The target is a BEN domain-containing protein from Ixodes ticks, and the binder is a nanobody. All structures and outcomes here come from modelling, with no laboratory measurement behind them.

Target sequence: MTHLLKLPSDQRFTKDLMRCIWSIEDLQQRSVTGQASRRLAKLGAVAKQALTPRKVAAVKNALSYYIQHHPNPQAANLQEDHAVRVRQMNNIMTNFLSDLGRPARRRSAE

Starting nanobody: QVQLVESGGGLVQAGGSLRLSCAASGSTFNILLMGWYRQAPGKQRELVAAILLGEDIIYADSVKGRFTLSRDNAKNTVYLQMNSLKPEDTAVYYCNVMKRGSYWGQGTQVTVSS

In silico complex, binder last:
Amino acid sequence: MTHLLKLPSDQRFTKDLMRCIWSIEDLQQRSVTGQASRRLAKLGAVAKQALTPRKVAAVKNALSYYIQHHPNPQAANLQEDHAVRVRQMNNIMTNFLSDLGRPARRRSAE
Amino acid sequence: QVQLVESGGGLVQAGGSLRLSCAASGSTFNILLMGWYRQAPGKQRELVAAILLGEDIIYADSVKGRFTLSRDNAKNTVYLQMNSLKPEDTAVYYCNVMKRGSYWGQGTQVTVSS
Repeated sequence: MTHLLKLPSDQRFTKDLMRCIWSIEDLQQRSVTGQASRRLAKLGAVAKQALTPRKVAAVKNALSYYIQHHPNPQAANLQEDHAVRVRQMNNIMTNFLSDLGRPARRRSAE
Repeated sequence: QVQLVESGGGLVQAGGSLRLSCAASGSTFNILLMGWYRQAPGKQRELVAAILLGEDIIYADSVKGRFTLSRDNAKNTVYLQMNSLKPEDTAVYYCNVMKRGSYWGQGTQVTVSS
């Protein structure tokens, strides 16, 4: 049994790659899709500019390749494991951007 | 451990061209990103161009259309062809490889005179 790469490794990979691709200033001022939540829109929040879709697609392709080469050995079905983990990319990115936008506070879970 | 050998910088007039190269050696499997950053005096280091795991290539907006990144997989080498150079491109250019951490070259000066 090879050493298991845990869910935090996908998060760490994605965050590290995002820090390479975008400046911290861009990451603090942008969102993944550019759409405000319905709750925030009702409060008058202005939608942030989206991350560049071509760059987001490049992160997705890189994460997909990373997962393929770092399978979860506890997964019963590797194709399902891959699909579930790739699908989490938007959540990882959204949470990371949210953490960067918070004023002086606890560090993000990584 | 990854070792990086950079070459190709120098002084060139505006409108000219330069080609940078960076060869990686050592433990080169599982490279996540390989490419070029630059730092001008008084500015933060910024991404210029990089090849990501999965082979996508990303460029800074300021260089898109003028710079071309390519890779020779057999030699673990990336090349940055810089055309239509401007004085604003003057900077130290650093080769970067990302694995579990970042490995940096020593930097090569590119100076574009008007």

Residues are numbered sequentially along each chain, without an antibody numbering scheme. The starting nanobody rests against a helical surface. Its CDR1 residues Leu32 and Leu33 and its CDR3 residue Met98 cover the target's Phe13, Asp16, Leu17 and Cys20. Its CDR2 reaches across to the target's Ala58, Asn61, Tyr65 and Tyr66. From the framework, Tyr37 hydrogen-bonds to the backbone of target Cys20, and Leu47 lies against target Ile21.

Each variant changes nanobody residues in the parent sequence, the best design so far, and is compared with it.

In CDR2, Asp56 touches target Ala58 and hydrogen-bonds to target Asn61. What happens on changing Asp56 to Glu?

Result: Computed binding goes down sharply, and the variant has no reliable pose. The charge is the same, so the extra carbon may carry the carboxylate out of position for Asn61.

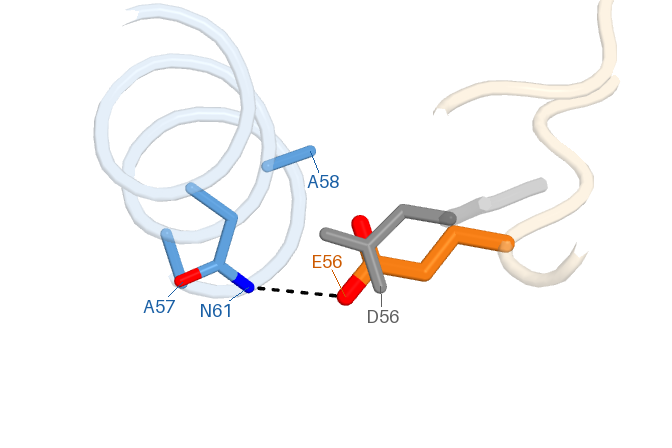
Asp56 to Glu beside target Ala57, Ala58 and Asn61, with the old side chain gray, the new one orange and target residues blue. These views use one predicted model apiece and draw its polar contacts as dashes; the description keeps to bonds found in a majority of the models.

Leu32 contacts target Phe13, Leu33 meets target Leu17 and Cys20, Leu52 meets target Leu17 and Ala58, and Asp56 bonds to target Asn61. How does a variant fare with Leu32 to Phe, Leu33 to Arg, Leu52 to Trp and Asp56 to Ser?

Result: Computed binding falls steeply, with no convincing placement on the target. Added bulk and charge may disrupt a greasy patch, but the four changes cannot be judged separately.

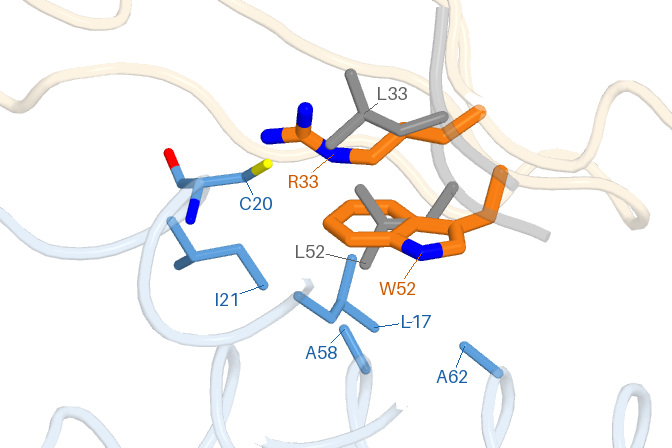
Leu52 to Trp and Leu33 to Arg, laid onto the parent's pose near target Leu17, Cys20, Ile21 and Ala58.

What about Leu32 to Ile alone, at the CDR1 position touching target Phe13?

Result: Computed binding goes up, and this variant becomes the parent sequence. Ile32 touches the same ring, so the contacts do not explain the gain. Branching nearer the backbone might improve the fit or steady the loop.

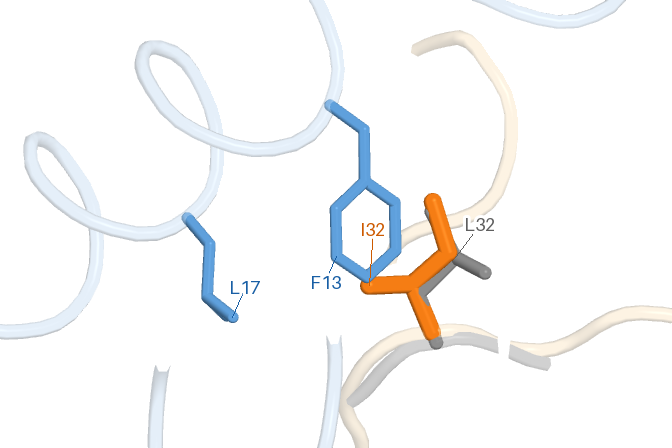
Leu32 to Ile next to target Phe13 and Leu17.

Leu52 in CDR2 bridges target Leu17 and Ala58. What does Leu52 to Phe do?

Result: There is a large drop in computed binding, and the model cannot settle on a pose. Both residues are hydrophobic, which suggests that the ring's size or shape is the problem.

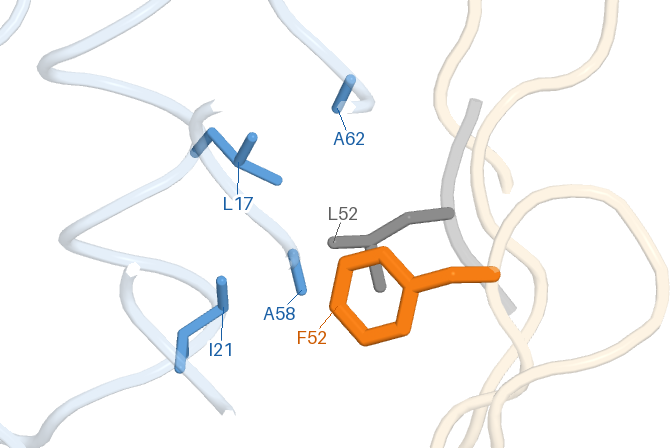
Leu52 to Phe among target Leu17, Ile21, Ala58 and Ala62.

Gly54 in CDR2 hydrogen-bonds through its backbone to target Asn61. How does the interface respond to changing Gly54 to Ile?

Result: Computed binding goes down and the pose shifts, leaving Ile54 without a lasting target contact. Nanobody Asn30 and Ile32 now reach target Tyr65, and Leu53 meets target Asn61. However, Leu53 leaves target Phe13 and Tyr66, and Leu33 leaves target Leu17. The loop may need glycine's small size or flexibility to seat its neighbours.

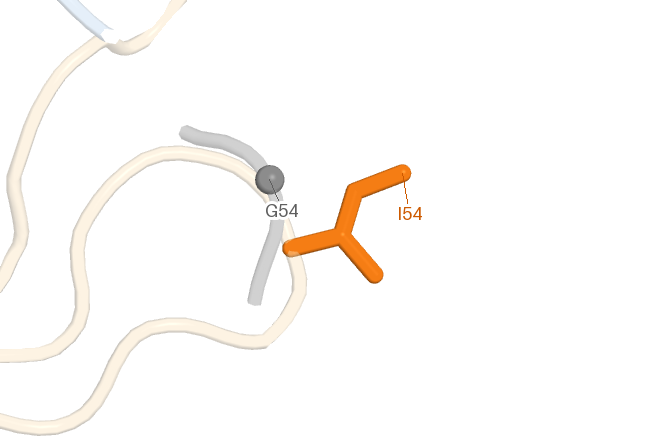
Gly54 to Ile, with the old binder laid onto the new pose and no target residue near enough to draw.

Tyr59 in CDR2 only grazes target Lys55. What follows from changing Tyr59 to Leu?

Result: Computed binding drops a long way. Leu59 makes no consistent contact, and Gly54 loses its bond to target Asn61, although Leu52, Ile58 and Met98 gain contacts with target Ala62, Ala58 and Leu17, respectively. The tyrosine may support the shape of CDR2, but the contacts hardly explain so large a loss.

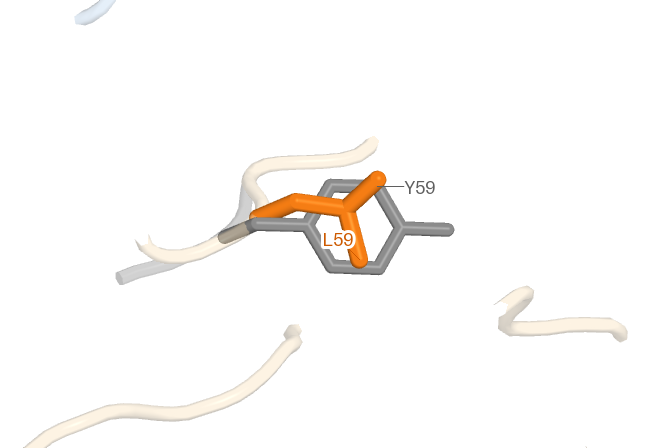
Tyr59 to Leu, with no target residue within drawing range.

Met98 in CDR3 lies against target Asp16 and Cys20. Where does Met98 to Glu lead?

Result: The variant has no dependable pose, and computed binding is far lower. Glutamate probably suffers from both repulsion by Asp16 and the cost of shedding water beside Cys20.

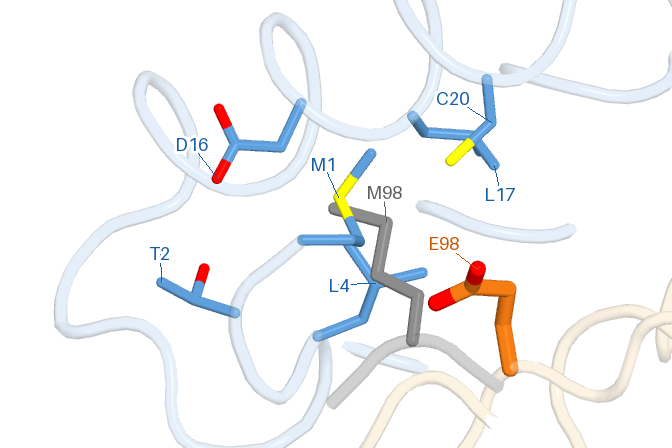
Met98 to Glu near target Asp16, Leu17 and Cys20.

Leu53 touches target Phe13, Tyr65 and Tyr66, Asp56 bonds to target Asn61, Ile58 meets target Ile21, and Arg100 in CDR3 has no regular partner. What is the effect of combining Leu53 to Val, Asp56 to Ser, Ile58 to Ser and Arg100 to Asn?

Result: Computed binding goes down heavily, and the placement becomes uncertain. Shortening three contacting side chains plausibly leaves gaps, though no single change can be blamed.

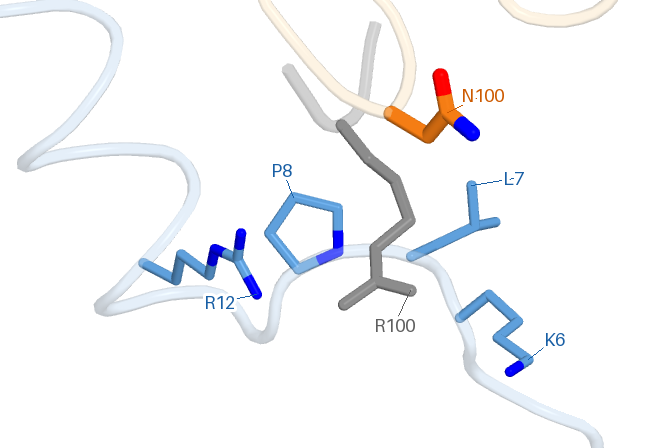
Arg100 to Asn, laid onto the parent's pose near target Lys6, Leu7, Pro8 and Arg12.

Asn30 in CDR1 has no persistent contact with the target. What comes of changing Asn30 to Leu?

Result: Computed binding stays about level, so the parent sequence is kept. Leu30 does reach target His69 and His70, but these contacts at the rim apparently add little.

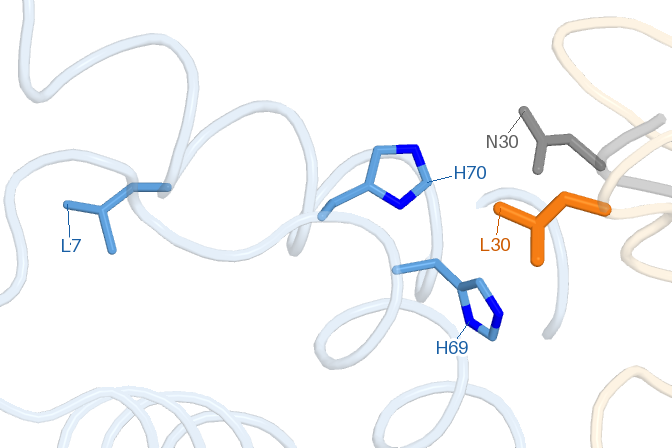
Asn30 to Leu beside target Leu7, His69 and His70.

Gly54 and Asp56 both bond to target Asn61, Met98 covers target Asp16 and Cys20, and Arg100 lacks a steady contact. How do Gly54 to Lys, Asp56 to Glu, Met98 to Ile and Arg100 to Lys perform together?

Result: Computed binding plunges, and no trustworthy pose emerges. Asp56 to Glu did the same alone, so it could be enough here, which leaves the other changes unjudged.

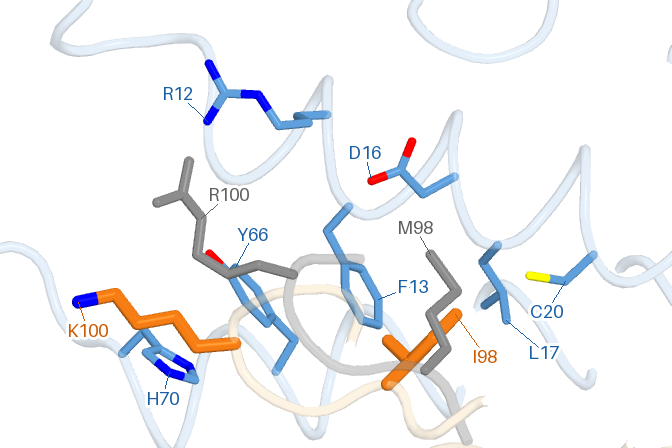
Met98 to Ile and Arg100 to Lys near target Arg12, Phe13, Asp16, Leu17 and Cys20.

What if the only change is Asp56 to Leu, at the position facing target Ala58 and Asn61?

Result: Computed binding goes down by a wide margin, again without a clear pose. Leucine has a similar shape but cannot hydrogen-bond through its side chain. Taken with the glutamate variant, this suggests that both polarity and length matter.

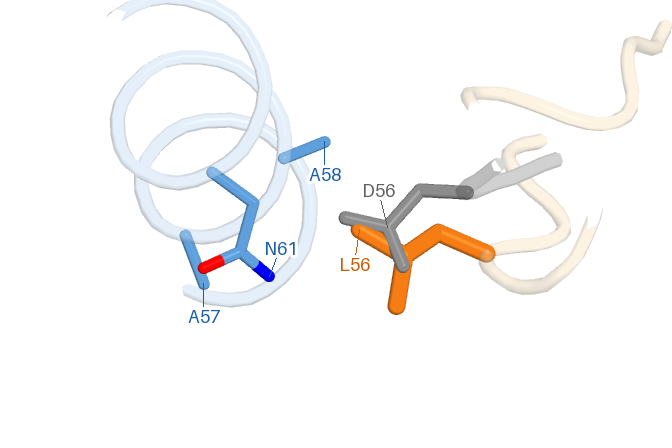
Asp56 to Leu beside target Ala57, Ala58 and Asn61.

Leu33 meets target Leu17 and Cys20, Gly54 bonds to target Asn61, Tyr59 brushes target Lys55, and Lys99 in CDR3 holds no contact. What happens with Leu33 to Tyr, Gly54 to Ala, Tyr59 to Ser and Lys99 to Arg?

Result: A steep fall in computed binding comes with an unresolved pose. Replacing Gly54 or Tyr59 has already been costly, so this says little about tyrosine at position 33.

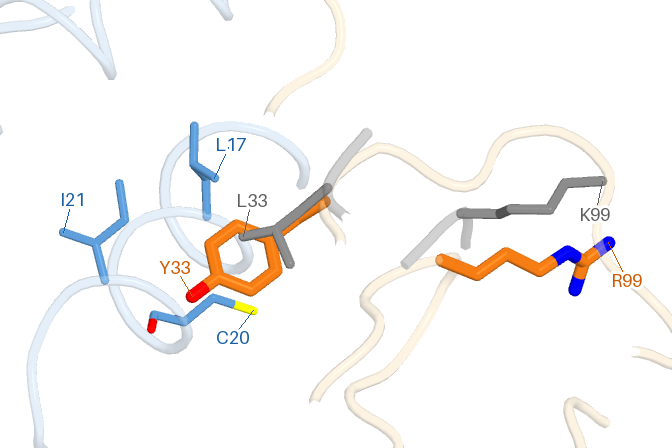
Leu33 to Tyr and Lys99 to Arg, with target Leu17, Cys20 and Ile21.

How does Met98 to Leu affect the position that contacts target Asp16 and Cys20?

Result: Computed binding rises, and the change joins Ile32 in the parent sequence. Leu98 keeps both contacts and adds target Leu17. A less flexible, branched hydrophobic side chain may fill this spot more snugly.

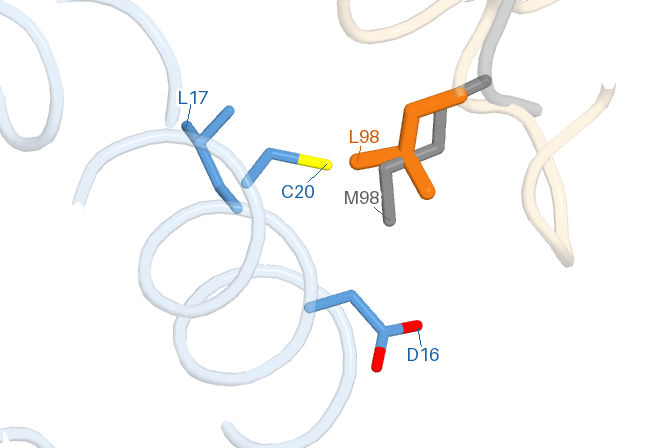
Met98 to Leu against target Asp16, Leu17 and Cys20.

Leu33 now touches only target Leu17, while Asn30, Glu55 in CDR2 and Lys99 have no stable target contacts. What do Asn30 to Thr, Leu33 to Phe, Glu55 to Gly and Lys99 to Gln do as a set?

Result: Computed binding goes up, and all four changes enter the parent sequence. Phe33 spans target Leu17 and Cys20, while the other three still make no regular contact. The gain comes even though Gly54 loses its bond to target Asn61 and Leu98 leaves target Leu17. Broader coverage by the ring is one possible reason, but the credit belongs to the set.

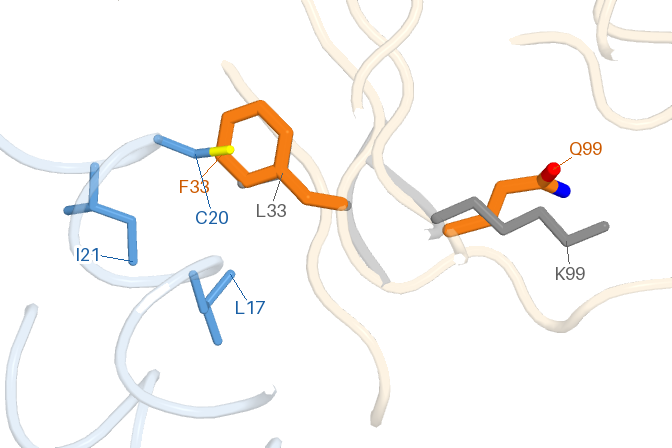
Leu33 to Phe and Lys99 to Gln, with target Leu17, Cys20 and Ile21.

Leu52 still links target Leu17 and Ala58. What is the outcome of changing Leu52 to Pro?

Result: Computed binding is much reduced. Pro52 keeps Leu17 but loses Ala58, while nanobody Ile58 picks up target Lys55 and Ala58. Proline is probably too short to bridge the gap, and may also strain the loop.

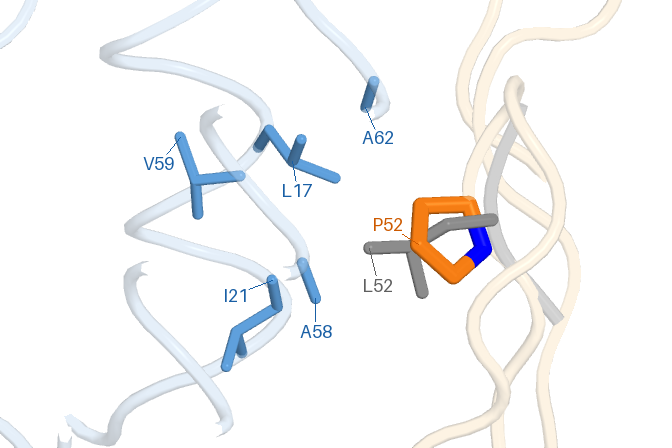
Leu52 to Pro among target Leu17, Ile21, Ala58, Val59 and Ala62.

Phe33 covers target Leu17 and Cys20, Gly54 skims target Asn61 and Tyr65, Ile58 meets target Ile21, and the Arg100 backbone now bonds to target Arg12. How does a variant with Phe33 to Asp, Gly54 to Pro, Ile58 to Thr and Arg100 to Tyr compare?

Result: Computed binding goes far down, and the model finds no secure pose. A charge on the hydrophobic patch and a stiffened CDR2 are both plausible causes, though neither is isolated.

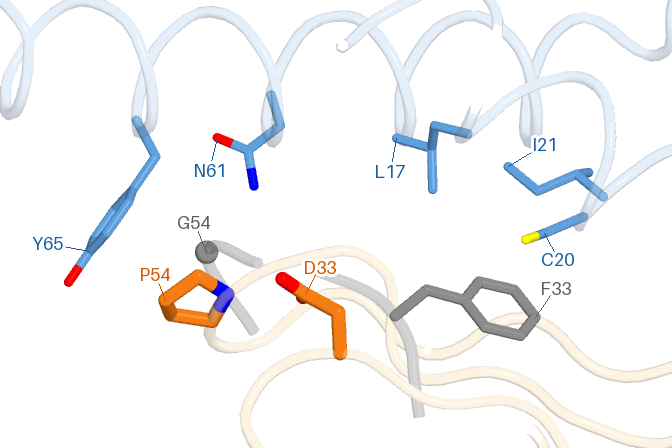
Phe33 to Asp and Gly54 to Pro, laid onto the parent's pose near target Leu17, Cys20, Asn61 and Tyr65.

What does Gly54 to Glu do on its own, where the glycine lightly touches target Asn61 and Tyr65?

Result: Computed binding goes down sharply, even though Glu54 presses against both residues and nanobody Ile58 gains target Lys55. As with isoleucine, a side chain here may crowd the site or distort the loop.

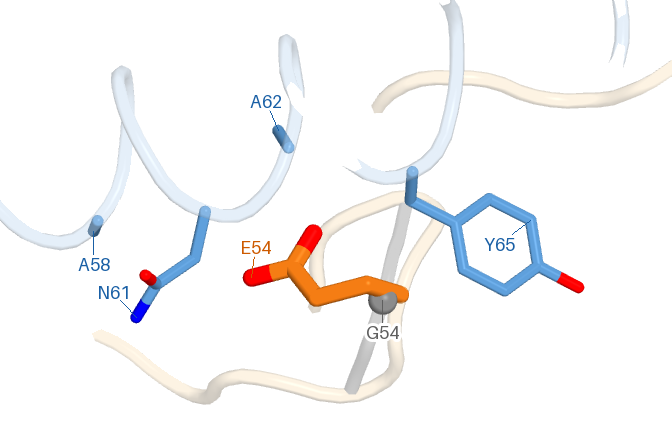
Gly54 to Glu near target Ala58, Asn61, Ala62 and Tyr65.

With Phe33 and Leu98 now in the parent sequence, how does Leu52 to Phe fare between target Leu17 and Ala58?

Result: Once again computed binding falls steeply, although this time a pose is found. Phe52 keeps both contacts and adds target Ile21, while nanobody Ile58 trades Ile21 for target Lys55 and Leu98 regains target Leu17. The ring seems to displace its neighbour from Ile21.

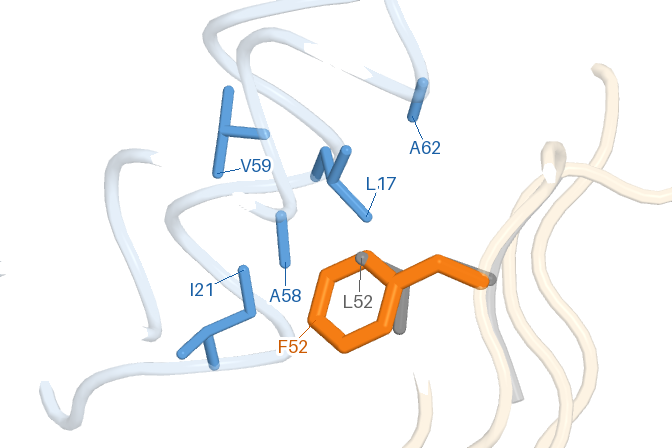
Leu52 to Phe surrounded by target Leu17, Ile21, Ala58, Val59 and Ala62.

The best design overall carries Asn30 to Thr, Leu32 to Ile, Leu33 to Phe, Glu55 to Gly, Met98 to Leu and Lys99 to Gln. Its computed binding is far above that of the start, and its interface is predicted with confidence.

Final nanobody: QVQLVESGGGLVQAGGSLRLSCAASGSTFTIIFMGWYRQAPGKQRELVAAILLGGDIIYADSVKGRFTLSRDNAKNTVYLQMNSLKPEDTAVYYCNVLQRGSYWGQGTQVTVSS

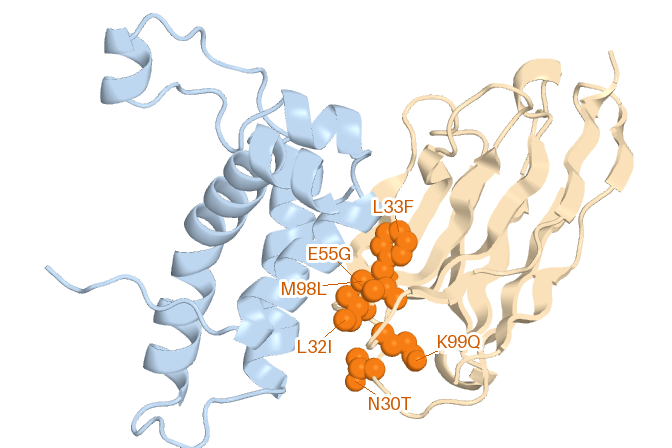
The whole final complex, with the target pale blue, the nanobody pale orange and side chains that differ from the start as orange spheres.

For this target, the predictions favor closely fitted hydrophobic side chains over its Phe13, Leu17, Cys20 and Ile21. On the nanobody, that means isoleucine at 32, leucine at 52 and 98, and phenylalanine at 33, though the last is supported only as part of a set. Leu53 covers target Phe13, Tyr65 and Tyr66, while Leu47 and Ile58 cover target Ile21.

Around this core, the predictions favor a short, hydrogen-bonding aspartate at 56 for target Asn61, along with glycine at 54 and tyrosine at 59. The modelled interface also has hydrogen bonds from nanobody Tyr37 to the target Cys20 backbone, from Gln44 to target Glu25, and from the Arg100 backbone to target Arg12.

The changes to avoid are phenylalanine or proline at 52, a sizeable side chain at 54, a longer or nonpolar one at 56, and a negative charge at 98. Extra contacts alone are a poor guide, since several variants gain them while computed binding stays level or goes down.